The target is FdhD, a bacterial sulfurtransferase that helps activate formate dehydrogenase; the stretch used here may be one domain of it. Its sequence is: EDIGRHNALDKLIGALLRQRIETQGGLAIVTSRCSLELIQKVLRAGLQTLVSLSAPTGLALQWARKHNLNLIHLPKHSAPRVFSPAAES

The site is mostly greasy. One target helix offers Ala8, Leu9, Leu12 and Leu16, and neighbouring strands add Leu27, Ala28, Ile29, Val30, Val51, Ile72 and Val82. Polar and charged groups sit around this, among them Glu22, Thr31, Asn70 and Lys76, and a loop carries Pro75, Ser78 and Pro80.

The binder is a 67-residue miniprotein, and this is where it starts: MSEIEEILKAFEEARKKMSKKKKKNGSDFEFISEIAKHFFSLFSKKRKLKIFIGGDAIIIVPEKEEQ

Predicted complex (target, then binder):
């Protein structure tokens, strides 16, 4: 069910922690729904960029921007888009 | 933002390559796997990277150099 949607990501994060691999500057690419839970998990792993096949929910986007997580939406059939950081620099 | 623009362009290149060559019904995991392989190939010439693949998720991290 819902818990199973992040199981692969959890296993990868656990493996990185066990191997003591530095995650700064790293990115995750996932197929699951881009929810607040996913954003929080990626942030806790210390990753800096999340690439998702799904557009983020409004709450997920707000959280990603608040915490300076780079967030890219990579749809299969159109150009990728940057949702975080916001477009102004 | 030039760093994220480079990432975005690499992913766009990979997506376009896949849509031209791939069958219509490729899985989501196959899609992100090919995208990740393309990105890894382009960027590992610039810096050392490690790639970790499992299920429906992929993580790429930079590897520290000696300096």

Its first helix lays Ile4, Ile7, Leu8 and Phe11 against the target's strands and Pro80. A later helix brings Asp28, Phe31, Ile32, Ile35 and Phe39. A strand places Ile59 among Leu9, Leu12, Leu16, Ala28 and Leu47, while Ile58 and Ile60 pair with the target backbone.

Every structure and every binding effect described here is computed, not measured. Each variant is built on the incumbent, the best design so far, and is compared with it.

Hypothetically, would swapping phenylalanine 31 to aspartate make this binder worse at binding the target or better? Worse, according to the prediction. Phe31 sits on a helix and packs on the target's Leu53, Leu74, Pro75 and Lys76. Asp31 keeps no steady contact with any of them. A likely reason is that a small, charged side chain cannot replace a broad aromatic one on a largely greasy patch. The incumbent stays.

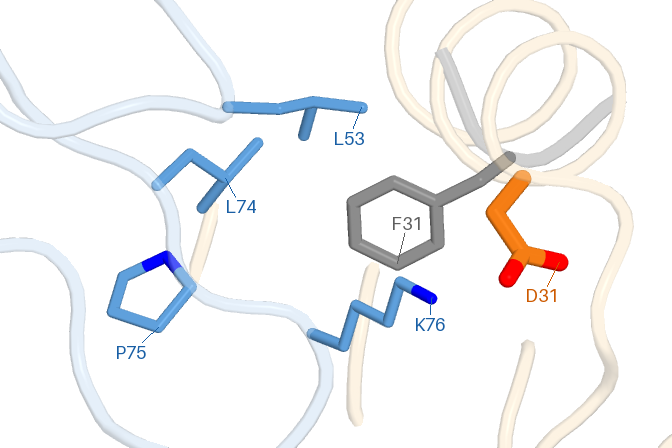
Phenylalanine 31 to aspartate, with the old side chain gray, the new one orange, and the target's Leu53, Leu74, Pro75 and Lys76 blue. In every panel, a dashed line is a polar contact in that particular model; the description keeps to bonds found in a majority of the models.

Answer with up, down, or flat: how does the lysine 64 to alanine variant affect predicted binding? Flat. Lys64 lies in a loop near the binder's end, where its positive charge pairs with the target's negative Glu22. Alanine gives up that salt bridge and touches nothing steadily. The pairing suits the charges, yet the prediction hardly misses it, perhaps because it adds little to the whole. The incumbent is unchanged.

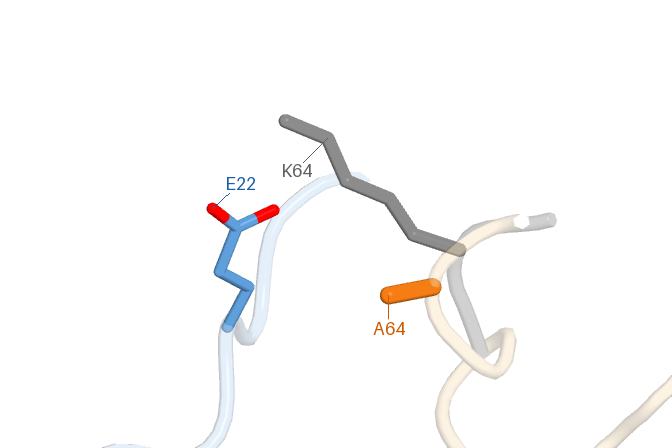
Lysine 64 to alanine, beside the target's Glu22.

Can you tell me whether glycine 26 to tryptophan improves or worsens binding to the target? Neither; it looks neutral in the model. Residue 26 is in a loop, and its backbone hydrogen-bonds to the target's Lys76. That bond survives the swap, while the large new ring finds no partner of its own. Since the one contact here comes from the backbone, the side chain may simply matter little. The incumbent holds its place.

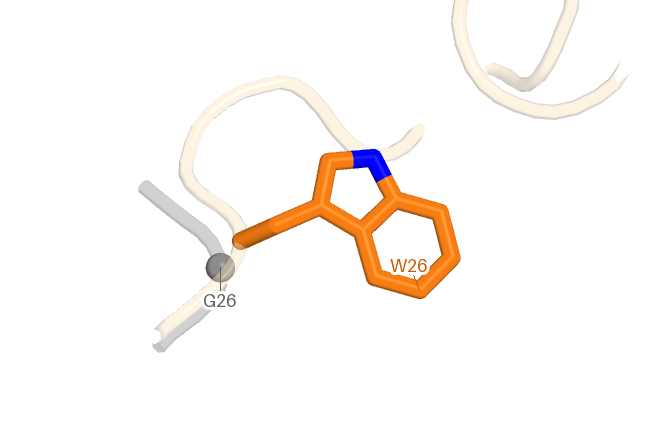
Glycine 26 to tryptophan, where no target residue is close enough to be drawn.

Hypothetically, would swapping alanine 36 to serine make this binder worse at binding the target or better? Better, the model predicts. Residue 36 is on the helix that also carries Phe31, and it only grazes the target's Ile29, before and after. Elsewhere, the binder's Arg15 side chain gains hydrogen bonds to the backbone of Pro75 and Lys76, while Ile32 loses its packing on Val30. Nothing at position 36 itself explains the gain. This variant becomes the incumbent.

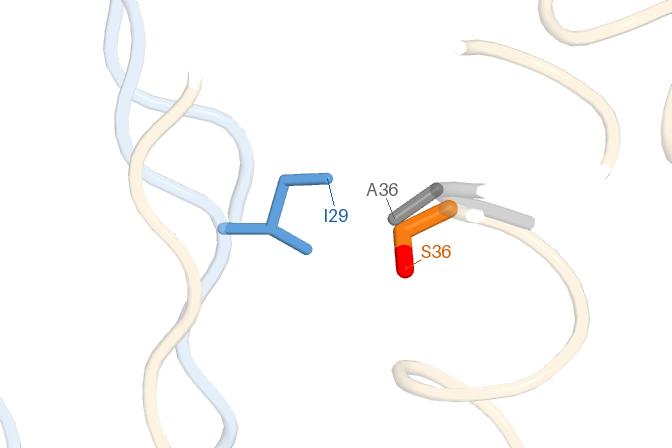
Alanine 36 to serine, near the target's Ile29.

Answer with up, down, or flat: how does the variant combining glycine 54 to serine, aspartate 56 to isoleucine and alanine 57 to methionine affect predicted binding? Down. These residues line the edge where the binder's strands meet the target. Ser54 now packs on Leu12, and Met57 trades Ala8 for Leu12 and Val30 while keeping Leu9. Residue 56, however, loses its backbone-to-backbone hydrogen bond with Thr31, and nearby Ile59 lets go of Leu9. Disturbed strand pairing may be the cost, though the three swaps can't be separated. The incumbent remains.

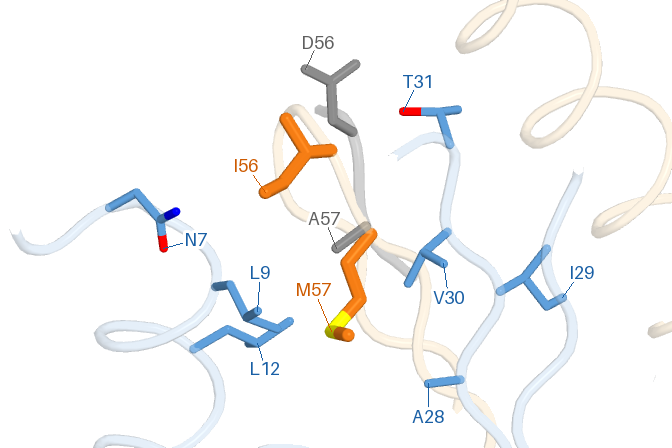
Aspartate 56 to isoleucine and alanine 57 to methionine, among target residues including Leu9, Leu12, Val30 and Thr31.

Can you tell me whether isoleucine 4 to alanine, phenylalanine 11 to leucine and isoleucine 58 to alanine, made together, improve or worsen binding to the target? Neither; the set is predicted to be neutral. Ala4 still packs on Asn70 and Val82 but loses Ile72. Leu11 keeps Val51 and picks up Ile72, giving up Ile29 and Leu74. Residue 58 holds its backbone pairing with Ile29. Neighbours adjust too: Ile7 gains Leu27 and Thr49. The smaller side chains are still greasy, which may be why the trimming is tolerated. The incumbent is kept.

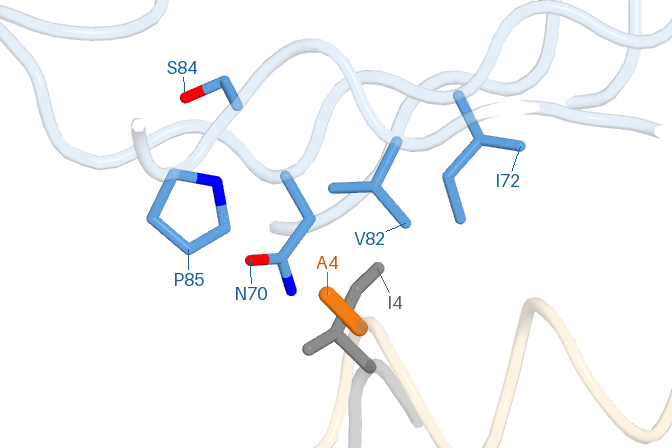
Isoleucine 4 to alanine, facing the target's Asn70, Ile72, Val82, Ser84 and Pro85.

Hypothetically, would swapping aspartate 56 to leucine make this binder worse at binding the target or better? Neither better nor worse, by the model's estimate. The backbone pairing with Thr31 goes, and Leu56 packs on the target's Arg5 instead. Around it, Ile32 exchanges Leu53 for Val30, Ile59 loses Leu47 and Ile60 loses Leu27, while Ile7 gains Leu27. These gains and losses may roughly cancel. There is no new incumbent.

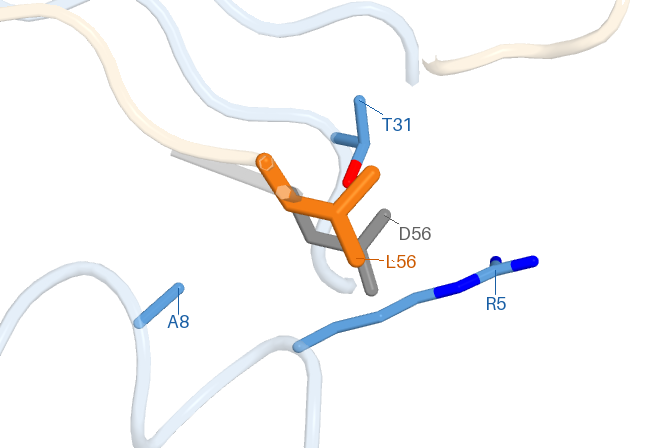
Aspartate 56 to leucine, with the target's Arg5, Ala8 and Thr31.

Answer with up, down, or flat: how does the variant joining glutamate 3 to isoleucine, phenylalanine 31 to tyrosine and lysine 50 to arginine affect predicted binding? Up. Tyr31 still packs on Leu53 and Lys76, though no longer on Leu74. Ile3 gives up a faint touch on Gly25, and Arg50 gains a faint one on Ile21. Ile32 and Ile58 also pack on Val30 and Ile29. Tyrosine keeps the aromatic ring and adds a polar group, which may suit a spot that mixes leucine with lysine, but no single swap can claim the gain. This variant is the new incumbent.

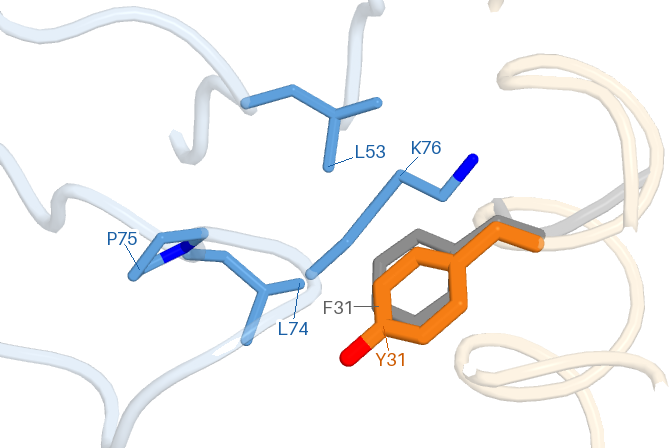
Phenylalanine 31 to tyrosine, against the target's Leu53, Leu74, Pro75 and Lys76.

Can you tell me whether isoleucine 7 to serine, phenylalanine 11 to methionine and phenylalanine 52 to leucine, taken together, improve or worsen binding to the target? They worsen it, and the predicted drop is large. Ser7 merely brushes Ile72, where Ile7 had packed. Met11 keeps Val51 and Leu74 but loses Ile29, and Leu52 keeps Leu16 but loses Ile21. Ile4 also comes away from Ile72. The likeliest reading is that too much greasy surface is lost at once; the share owed to each swap is unknown. The incumbent stands.

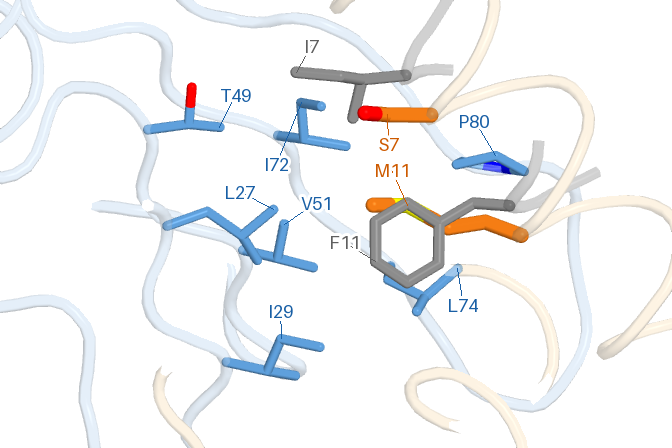
Isoleucine 7 to serine and phenylalanine 11 to methionine, near target residues including Ile29, Val51, Ile72 and Leu74.

Hypothetically, would swapping aspartate 28 to glutamate, serine 36 to glycine and isoleucine 58 to alanine make this binder worse at binding the target or better? Worse, by a large predicted margin. Glu28 has the same charge as Asp28 on a longer arm, yet it loses the salt bridge with Lys76 and the packing on Leu53, keeping only Thr31. Gly36 still grazes Ile29, and Ala58 keeps both its backbone bond and its packing there. Ile4 and Ile7 both lose Ile72. The lost charge pairing may contribute, but the swaps came as a set. The incumbent carries on.

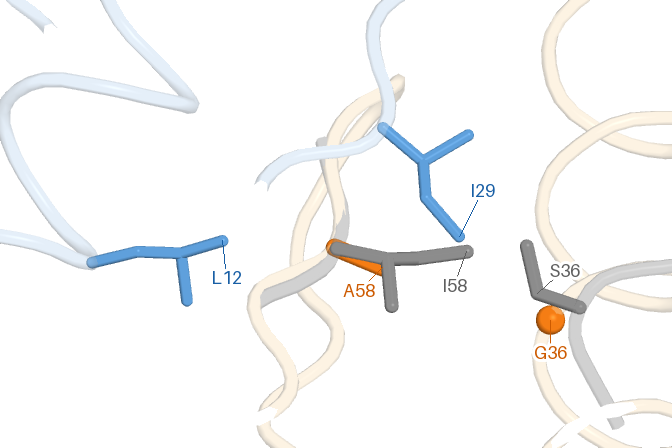
Serine 36 to glycine and isoleucine 58 to alanine, by the target's Leu12 and Ile29.

Answer with up, down, or flat: how does the serine 27 to proline variant affect predicted binding? Flat. Ser27, in the loop before the helix that holds Asp28, only skims the target's Lys76, and Pro27 loses even that. Elsewhere, Arg15 gains a hydrogen bond to the backbone of His77, and Ile59 reaches Ile13. With so little contact at stake, a small effect is unsurprising. The incumbent does not change.

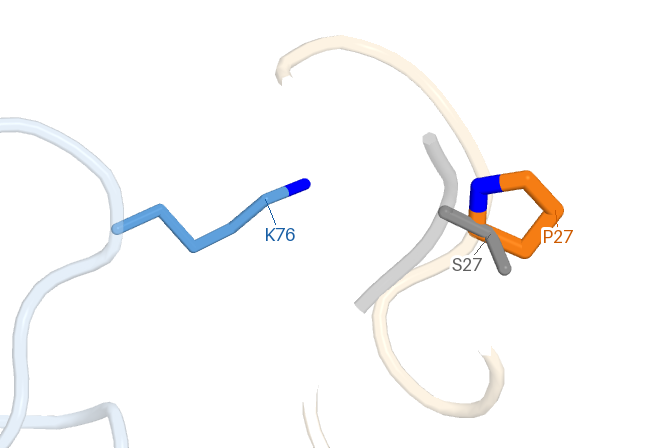
Serine 27 to proline, near the target's Lys76.

Can you tell me whether isoleucine 4 to methionine, arginine 15 to methionine and lysine 64 to glutamate, as a set, improve or worsen binding to the target? They worsen it, the model suggests. Met4 keeps Asn70, Ile72 and Val82 but drops Pro85. Met15 packs on Leu74 and Pro80, losing the side-chain hydrogen bond that Arg15 makes to the backbone of Ser78. Glu64 no longer touches Glu22, as two negative charges would suggest. Which swap costs most is not resolved. The incumbent is retained.

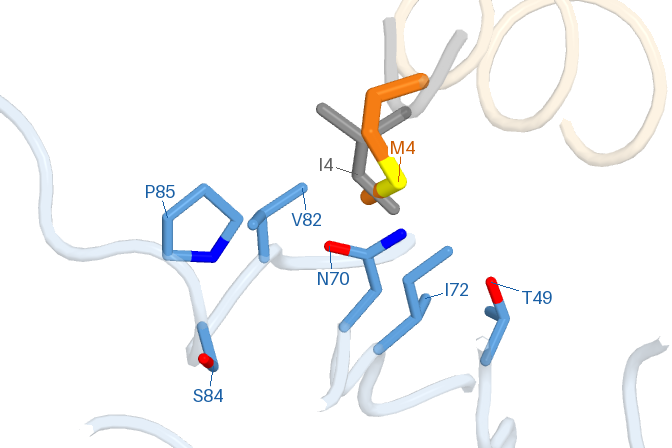
Isoleucine 4 to methionine, facing target residues including Asn70, Ile72, Val82 and Pro85.

Hypothetically, would swapping lysine 24 to glycine make this binder worse at binding the target or better? Neither better nor worse, as far as the prediction shows. Lys24, on the short second helix, has no steady contact with the target, and Gly24 does no more than brush His77. A residue that does so little at the interface probably has little to lose. The incumbent stays put.

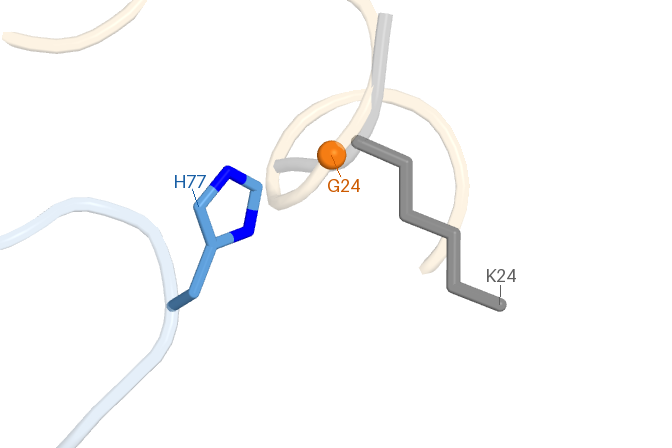
Lysine 24 to glycine, near the target's His77.

Answer with up, down, or flat: how does the variant with phenylalanine 11 to lysine, tyrosine 31 to histidine and isoleucine 59 to tryptophan affect predicted binding? Down, and far down. The incumbent's Phe11 packs on Ile29, Val51 and Leu74, Tyr31 on Leu53 and Lys76, and Ile59 on five greasy target residues. With the swaps, the model no longer settles on a trustworthy placement, so the new contacts can't be read. A charged lysine among greasy residues and a bulky tryptophan in place of isoleucine are both plausible culprits. The incumbent survives.

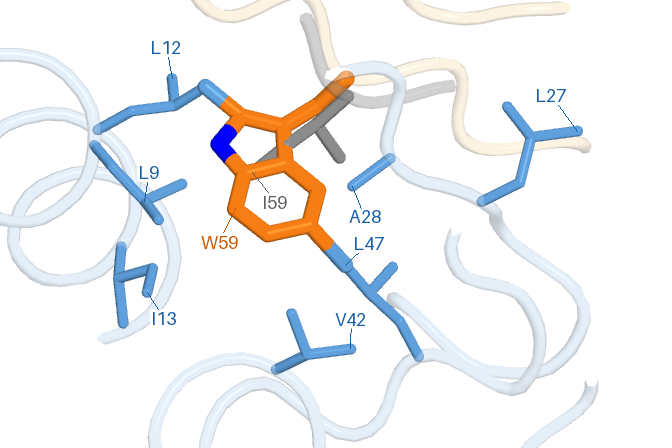
Isoleucine 59 to tryptophan, among target residues including Leu9, Leu12, Ala28 and Leu47.

Can you tell me whether phenylalanine 39 to methionine, glycine 54 to asparagine and isoleucine 59 to lysine, combined, improve or worsen binding to the target? They worsen it, with a large predicted loss. Lys59 keeps none of Ile59's contacts with Leu9, Leu12, Leu16, Ala28 and Leu47. Met39 gives up Leu27 for light touches on Ile29 and Val51, and Asn54 reaches nothing steadily. The whole binder shifts on the target. Putting a charge where a greasy side chain was buried is a probable factor, though not an isolated one. The incumbent is still the design to beat.

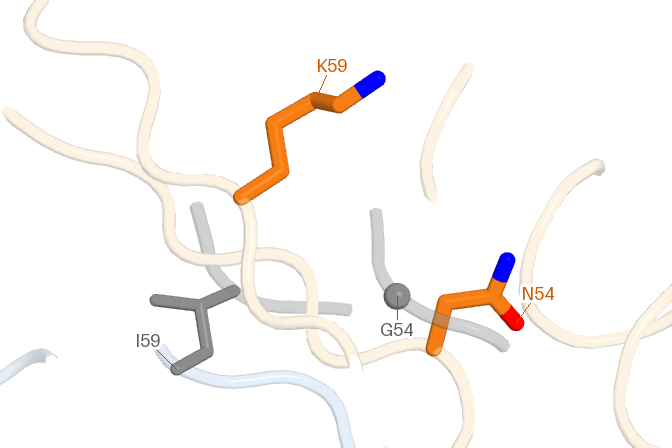
Isoleucine 59 to lysine and glycine 54 to asparagine, with the old binder laid onto the new pose and no target residue close enough to be drawn.

Hypothetically, would swapping isoleucine 4 to leucine, lysine 23 to leucine and isoleucine 32 to leucine make this binder worse at binding the target or better? Neither better nor worse, on the computed evidence. Leu4 keeps Asn70, Ile72, Val82 and Pro85, and Leu32 keeps Ile29, Val30, Thr31 and Leu53. Leu23 now packs on Lys76, which Lys23 only grazed. Leucine and isoleucine are alike in size and greasiness, which fits the unchanged contacts at 4 and 32. The incumbent keeps its title.

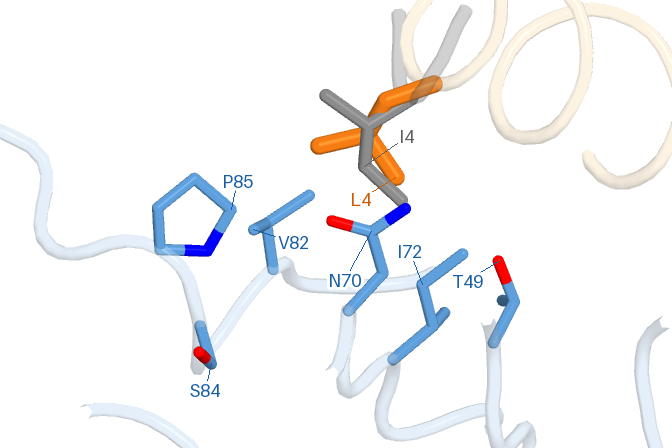
Isoleucine 4 to leucine, facing target residues including Asn70, Ile72, Val82 and Pro85.

The best design overall carries isoleucine 3, tyrosine 31, serine 36 and arginine 50, and is predicted to bind better than the starting one: MSIIEEILKAFEEARKKMSKKKKKNGSDFEYISEISKHFFSLFSKKRKLRIFIGGDAIIIVPEKEEQ

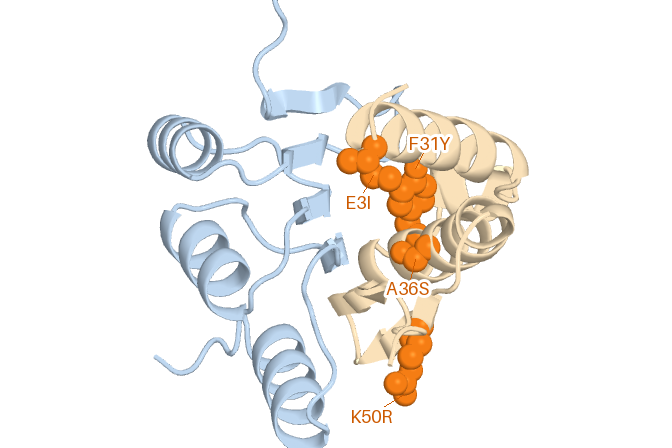
The whole final complex, with the target pale blue, the binder pale orange, and the side chains that differ from the start shown as orange spheres.

So what does this target want from a binder? The predictions favor a greasy core with a few well-placed polar contacts. At position 59, keep isoleucine among Leu9, Leu12, Leu16, Ala28 and Leu47; both sets that replaced it, with tryptophan or lysine, fall far. At 31, keep an aromatic ring against Leu53 and Lys76: aspartate alone hurts, while tyrosine belongs to a winning set. Position 11 suits a greasy side chain, and leucine passes in a neutral set. Positions 4 and 32 accept leucine, and 4 even accepts alanine in company.

Among polar contacts, Asp28 with Lys76 and Arg15 with the Ser78 backbone look worth keeping, though their losses were only seen alongside other swaps. Serine at 36 helps by itself, for reasons the contacts don't show. Positions 24, 26 and 27 tolerate the changes tried, and Lys64 can become alanine at little predicted cost.

What to avoid is charge in the greasy core, and trimming several packing residues at once.